Client: My target is a blue light sensor protein from Comamonadaceae, possibly just one domain of it. The site puts oily side chains beside acidic loops and a helix carrying positive charges. How does a nanobody cover the greasy parts without leaving charged groups stranded?

Target: MNNEVLSQFAYHSTLAGGHGATCVGAIIKAARAFNATHGITGVLLFDGERFCQYIEGAPGALDTLVRRIRRDARHKDVVTLLHEPLYGGRRYPSWSMAFSDVDEDAIIGQMMASTPHAALALLKDRHLTLDIG

Starting nanobody: DVQLQESGGGSVQAGGSLTLSCTASGLPYRGYAMGWYRQAPGKERELIATIFRSRSPTYKDSVQGRFIITRDNTGDNTKSTVTLQMNRLKPEDTAVYYCNTFHILTEEHTWGQGTRVTVSS

Here is the predicted structure of the unmutated complex.
């Protein structure tokens, strides 16, 4: 039955000044707990300065999370790549994350330079070494 | 296992400079921050500077603008060297400086043996 349309959101952002990589672990820990509890799936990339994330889930839970992401002072320059309904089911089985290497940071840069659907295709086709699966 | 080799340190007059170096081996490139803490006599160990990969350095306010941390990851991503350039040193910078690695997901620390820095008036 396809009577539940999901929501999806993708963005990139930059770690805010005054925050170091040591506080990112706390951010990721909290995100993992929240996303597991609220049925949010997707993937987060972090390269040491920039975040890029795709998330999907029930519209209410996802829209609440999107508002929290946009208000979070621990990052800045939040640019929405995609925020729309998702038909046809989830793209990810769980929420996971990967550290992106700085010198090999083609995926975040490529996604930032792409149209929203091209960015999602890049992310889906990319073989990521997950750090939290 | 992560292994740390520290070098540098010593004695200098106020206003002088010193460079500390730390090489971490057995360190997967992914997920680890590196940096320095220091401990003055009778004080708690305090964080001075951190860097993740070769980006996003952060500093304690009292050293901001005087200390510069950089990180170089060599070859096969099994070694990282961090350097702390300490400029315009003050007597209050006198402490034992500890190289540190921190895995940001597991929150596990590994510590160096410590390097004494003494700044004379």
């Amino acid at each position: 039955m396809n009577n539940e349309v999901l929501s999806q959101f993708a963005y990139h952002s930059t770690l805010a000044g005054g925050h170091g990589a040591t506080c990112v672990g706390a951010i990721i820990k909290a995100a993992r707990a929240f996303n597991a509890t609220h049925g949010i799936t997707g993937v987060l990339l972090f390269d040491g300065e920039r975040f890029c994330q795709y998330i999907e889930g029930a519209p209410g839970a996802l829209d609440t999370l999107v508002r929290r992401i946009r208000r979070d002072a621990r990052h800045k320059d939040v640019v929405t790549l995609l925020h729309e309904p998702l038909y046809g089911g989830r793209r990810y089985p769980s929420w996971s994350m990967a550290f992106s290497d700085v010198d090999e940071d083609a995926i975040i840069g490529q996604m930032m330079a792409s149209t929203p659907h091209a960015a999602l295709a890049l992310l889906k086709d990319r073989h990521l070494t997950l750090d939290i699966g | 296992d992560v292994q740390l080799q520290e070098s540098g340190g010593g004695s200098v007059q106020a206003g002088g400079s010193l460079t500390l170096s730390c090489t971490a081996s057995g360190l997967p490139y992914r997920g680890y921050a590196m940096g320095w803490y220091r401990q003055a006599p009778g004080k708690e160990r305090e964080l001075i500077a951190t860097i993740f990969r070769s980006r996003s350095p952060t500093y304690k306010d009292s050293v901001q603008g005087r200390f510069i941390i950089t990180r170089d990851n060599t070859g096969d991503n099994t070694k990282s060297t961090v350097t702390l350039q300490m400029n315009r040193l003050k007597p209050e910078d006198t402490a034992v400086y500890y190289c540190n690695t921190f895995h940001i997901l597991t929150e596990e620390h590994t510590w160096g043996q410590g390097t004494r820095v003494t700044v004379s008036s």

Consultant: That depends on where each side chain lands. Every structure and outcome here comes from computation, and none from a bench measurement. Numbering runs sequentially along each chain, not by an antibody scheme. Each mutant is built on and compared with the incumbent, the best design so far.

Client: What does P28I do in the binder's CDR1?

Consultant: It is predicted to be harmless. Neither proline nor isoleucine makes steady contact with the target. Elsewhere, binder T58 loses touch with target G20, at no evident cost. A tie leaves the incumbent in place.

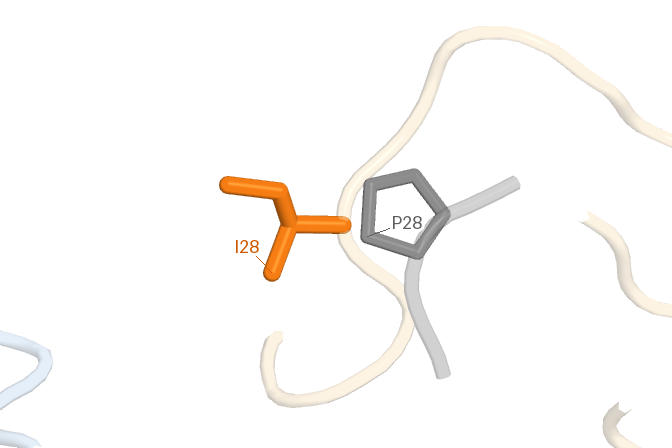
P28I, with no target residue near enough to draw; close-ups show old side chains in gray, new ones in orange and target residues in blue. Dashes in these pictures mark polar contacts in a single prediction; only those that persist from model to model count as bonds in the text.

Client: And G31W/I104P, in CDR1 and CDR3?

Consultant: That pair is predicted to be harmful, and we drop it. G31 only grazes target F99, while I104 rests against target V24 and F99. The mutant cannot be placed reliably, so its contacts are unknown. Proline may bend the loop away from that hydrophobic patch, or tryptophan may crowd it.

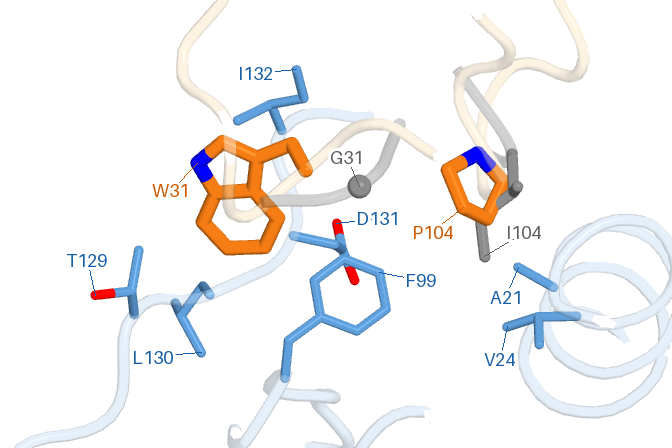
G31W/I104P, with target residues including V24, F99 and D131.

Client: What about G31Y alone?

Consultant: Harmless, by prediction, so the incumbent stays. Where glycine hardly reaches, tyrosine lies against target F99 and hydrogen-bonds to target D131. However, binder R30 loses its hydrogen bond to the F99 backbone, and binder R53 its salt bridge to target D101. Gains and losses may cancel.

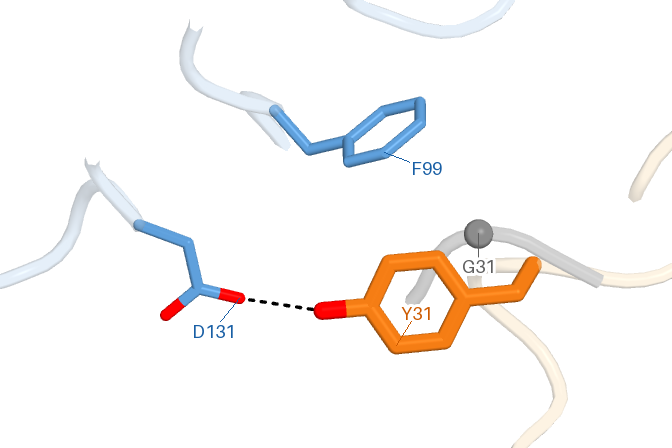
G31Y beside target F99 and D131.

Client: Staying in CDR1, how does A33R fare?

Consultant: The prediction is for no real difference, and it is not kept. Alanine just brushes target T22, whereas arginine hydrogen-bonds to it. Meanwhile binder R30 lets go of the target's F99 backbone and binder T58 leaves target G20, perhaps offsetting the new bond.

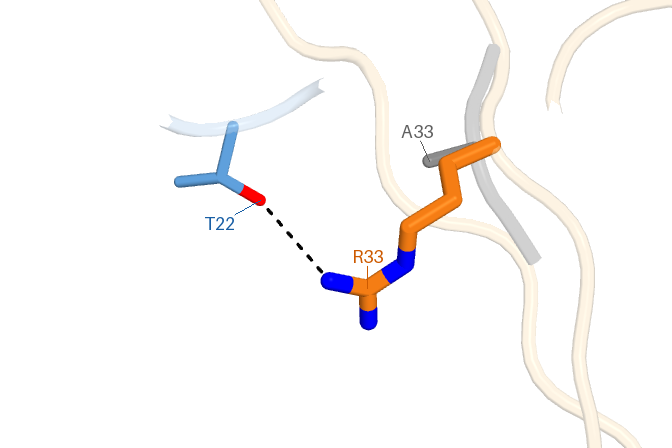
A33R beside target T22.

Client: Suppose we take Y29I/E107W.

Consultant: The result is predicted to be very harmful, and is discarded. Binder Y29 has no steady contact here, but E107 in CDR3 forms a salt bridge with K29 on the target's helix. No dependable arrangement emerges for the mutant. Removing the lysine's charged partner is a plausible cause, though neither change is isolated.

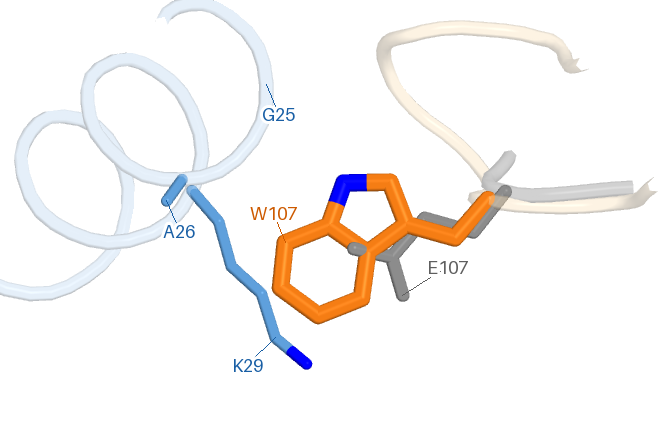
E107W with target G25, A26 and K29.

Client: How about R55K/S56T in CDR2?

Consultant: Together they are predicted to be harmless, leaving the incumbent unchanged. R55 makes a salt bridge with target E49 and touches V102; lysine lies along G48, E49 and V102 without the bridge. Threonine gives up serine's hydrogen bond to the target's G48 backbone and only skims E49. Both polar links look dispensable.

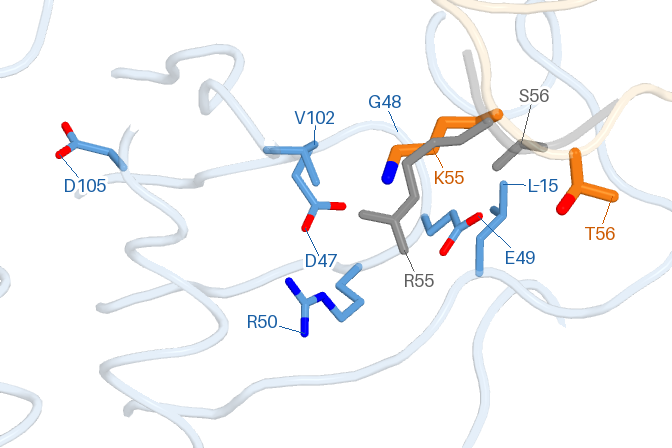
R55K/S56T near target G48, E49 and V102.

Client: What happens with R53L, in the same loop?

Consultant: It too is predicted to be harmless, and is not adopted. Arginine pairs with target D101 and touches V102, while leucine settles against target D47. Binder S54 now hydrogen-bonds to D101, and binder Y29 and R30 engage target E104. Those links may compensate for the lost bridge and for some packing lost elsewhere.

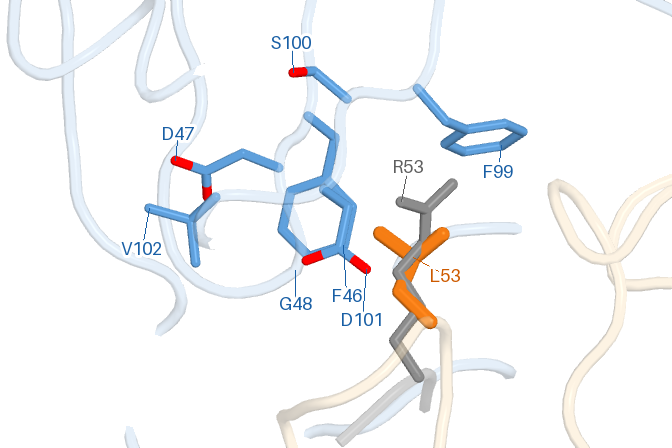
R53L with target residues including D47, D101 and V102.

Client: And I104Q by itself?

Consultant: This change is predicted to be harmful, so isoleucine stays. It sits against target V24 and F99, and with glutamine the complex has no trustworthy structure. Those hydrocarbon side chains offer an amide no hydrogen bonds, so I infer that this spot favors a nonpolar residue.

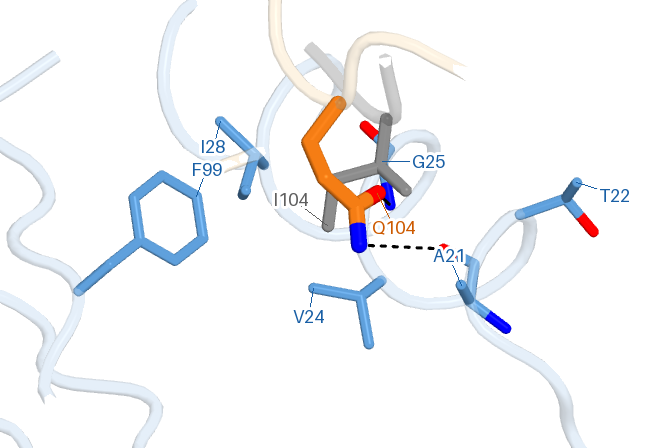
I104Q with target residues including V24, I28 and F99.

Client: Where does R55Q leave us?

Consultant: With the same incumbent, as it is predicted to be harmless. Glutamine replaces the salt bridge to target E49 with a hydrogen bond to the D47 backbone, and lies along D47, G48, E49 and V102. Binder S56 shifts its hydrogen bond from target G48 to E49. A positive charge seems optional at binder position 55.

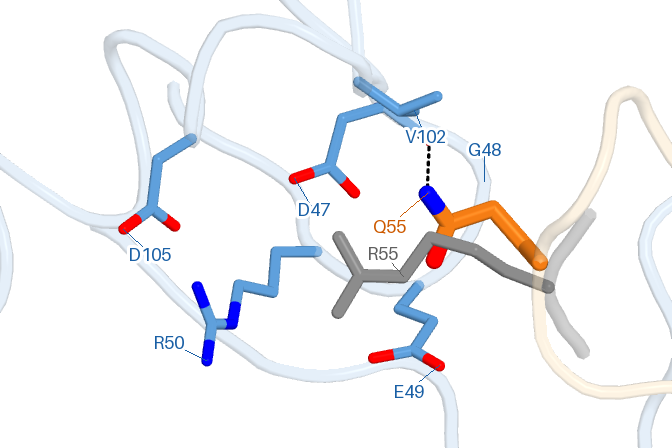
R55Q near target D47, G48, E49 and V102.

Client: What of L105W in CDR3?

Consultant: Tryptophan is predicted to be harmful there, and is rejected. Leucine nestles among target I28, F99, D131 and I132, whereas the mutant's placement is too uncertain to read. The broad, rigid ring may simply not fit.

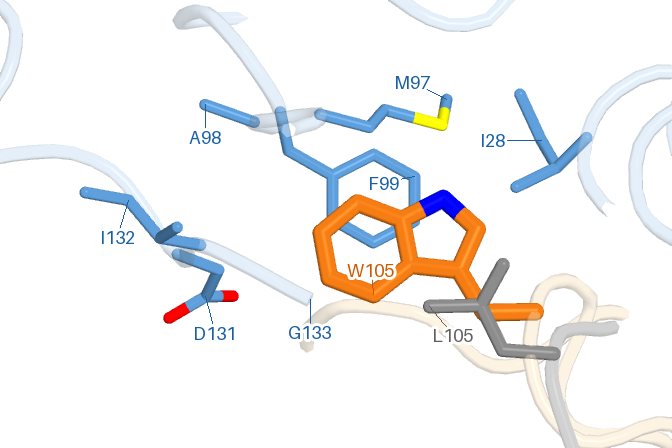
L105W with target I28, F99, D131, I132 and their neighbors.

Client: And R30F/L105R?

Consultant: The combination is predicted to be harmless, and the incumbent holds. R30 has a salt bridge to target D131 and hydrogen bonds to the F99 and T129 backbones; phenylalanine instead leans on F99, S100 and D101. R105 loses leucine's contact with F99, but bridges to D131 and hydrogen-bonds to the target's I132 and G133 backbones. It also nears the like charge of target R32, and binder E107 loses its bridge to target K29. D131 thus changes partners in what looks like an even trade.

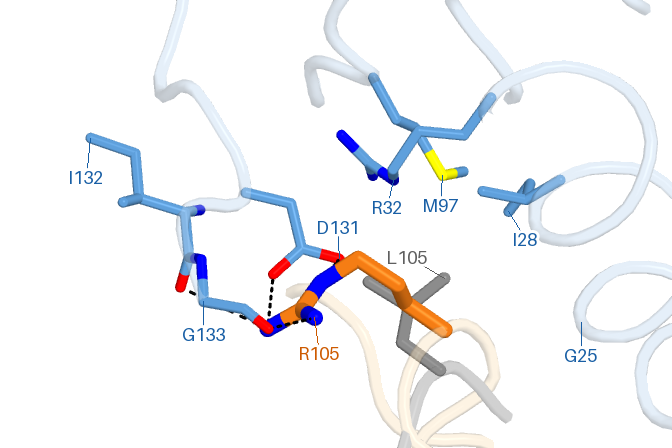
L105R with target residues including I28, R32 and D131.

Client: What does A33P/T50N give?

Consultant: A mutant predicted to be very harmful, which we set aside. Binder A33 and T50 both lie at the fringe of target T22, and after the changes no binding arrangement is credible. Such faint contacts do not explain the loss. Proline might disturb the nanobody's own backbone, but asparagine could also be responsible.

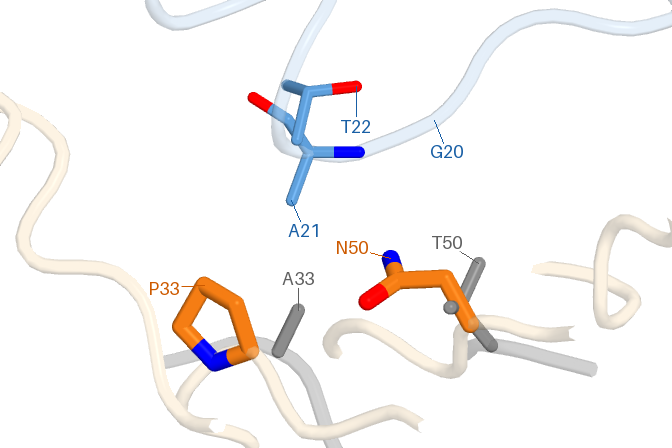
A33P/T50N near target G20, A21 and T22.

Client: How does P57A in CDR2 compare?

Consultant: It is predicted to be very helpful, and becomes the incumbent. Neither residue has steady target contact, but the neighbors rearrange. Binder F52 leaves target F99 and gains L15 and G20, binder S54 takes over the G48 backbone hydrogen bond from S56, and binder R55 leaves target V102. Removing proline's constraint may let the loop seat better.

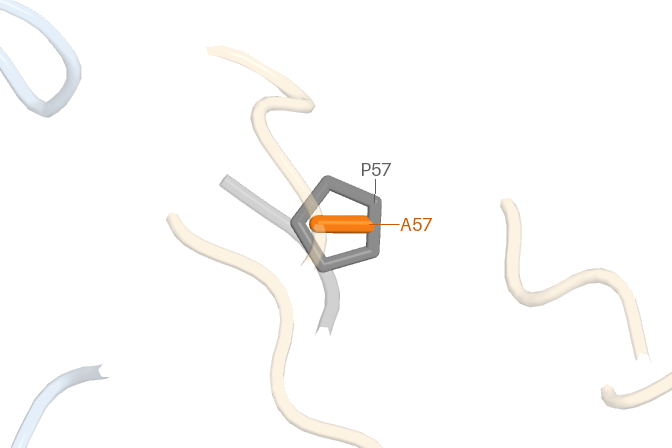
P57A, with no target residue close enough to be drawn.

Client: On that background, what about Y29K/L105S?

Consultant: The pair is predicted to be helpful, and both changes carry forward. Binder Y29, by now hydrogen-bonded to target D101 and E104, becomes a lysine that forms a salt bridge with E104. Serine loses leucine's contact with target I132, but keeps I28 and F99 and hydrogen-bonds to D131. Binder R30 trades its backbone hydrogen bonds for a bridge to target D105, and binder T58 bonds to the target's H19 backbone. Better pairing with the acids may explain the gain, though neither change can be credited alone.

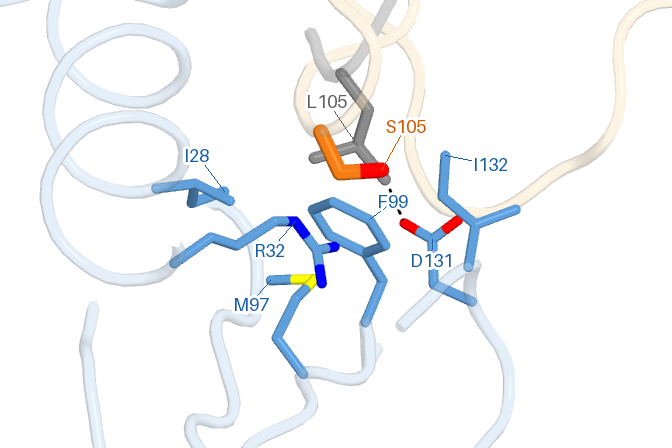
L105S with target residues including I28, F99 and D131.

Client: And H103R in CDR3?

Consultant: Arginine is predicted to be helpful, giving a new incumbent. Histidine scarcely reaches target D131, while the longer, reliably charged arginine forms a salt bridge with it. That apparently outweighs binder S105 losing contact with target I28.

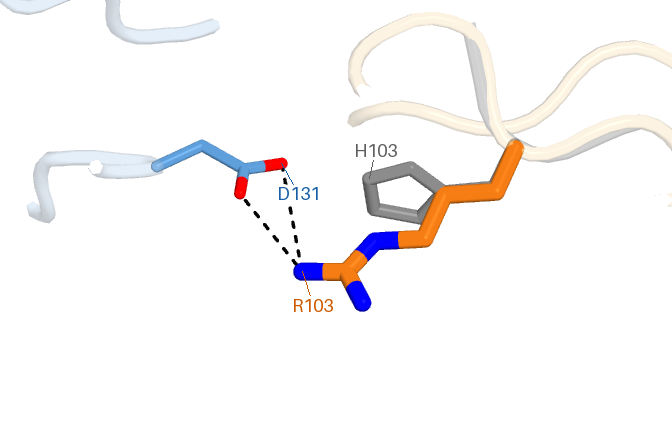
H103R beside target D131.

Client: What comes of T58L/I104S?

Consultant: It is predicted to be very harmful, so neither change stays. T58 in CDR2 lies along target G18, H19 and G20 and hydrogen-bonds to the H19 backbone, while I104 covers V24 and F99. The mutant docks differently: L58 meets target V24, I28, F99 and I132, and S104 touches S100 and bonds to the F99 backbone. Leucine may be claiming the oily patch that isoleucine vacates, though the two effects cannot be separated.

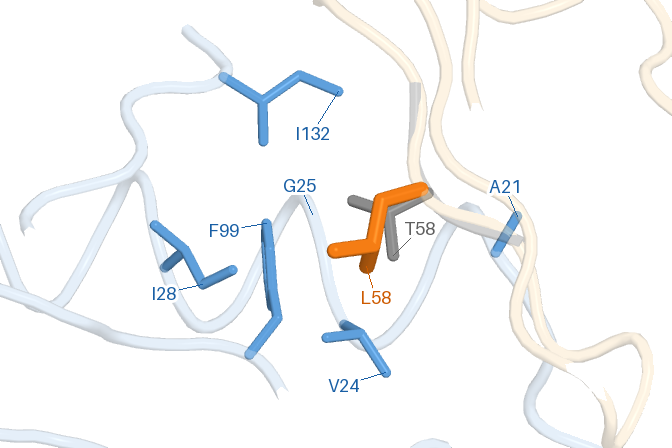
T58L near target V24, I28, F99 and I132, with the old binder laid onto the new pose.

Client: And F52W in CDR2?

Consultant: The larger ring is predicted to be very harmful, and phenylalanine remains. F52 fits among target L15, G20, A21, F46 and G48. Tryptophan loses L15 and G20, although it reaches D101 and hydrogen-bonds to the G48 backbone. Binder K29 and R30 also lose their bridges to target E104. The extra bulk probably shifts the binder, at a cost that new hydrogen bonds do not repay.

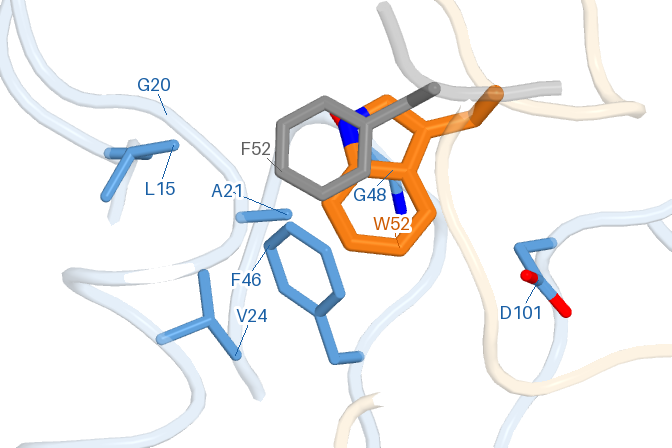
F52W with target residues including L15, G20, F46 and G48.

Client: Which design is best overall?

Consultant: The one carrying Y29K/P57A/H103R/L105S. It is predicted to bind far better than the start, with a confidently modelled interface.

Final nanobody: DVQLQESGGGSVQAGGSLTLSCTASGLPKRGYAMGWYRQAPGKERELIATIFRSRSATYKDSVQGRFIITRDNTGDNTKSTVTLQMNRLKPEDTAVYYCNTFRISTEEHTWGQGTRVTVSS

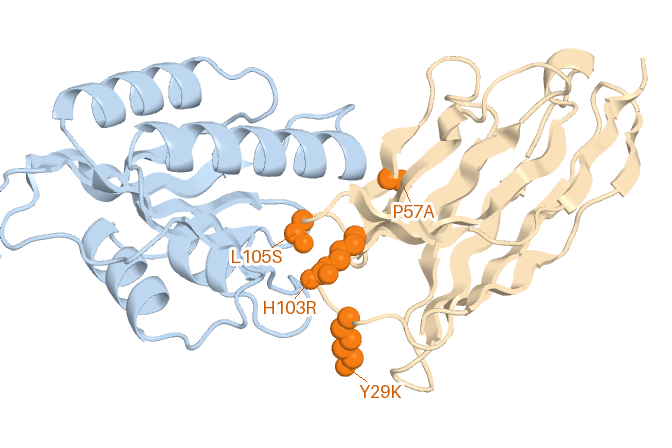
The final complex, with the target pale blue, the binder pale orange and side chains that differ from the start as orange spheres.

Client: So what does this target want from a binder?

Consultant: The predictions favor well-fitted hydrophobic anchors: phenylalanine at binder position 52 against target L15, A21 and F46, and isoleucine at 104 against target V24 and F99. They also favor alanine over proline at binder position 57.

Around that core, the preferred design matches charges. Binder K29 and R30 face target E104 and D105, binder R103 and the small, polar S105 meet target D131, and binder E107 pairs with the target's K29. Binder T58 holds the target's H19 backbone. Of these, only R103 has its benefit isolated. Binder positions 53 and 55 appear more tolerant, at least in the starting design.

The predictions argue against tryptophan at 52 or 105 and a polar residue at 104. G31W/I104P, Y29I/E107W, A33P/T50N and T58L/I104S are disfavored as pairs. An added contact is not enough in itself, since it often displaces another.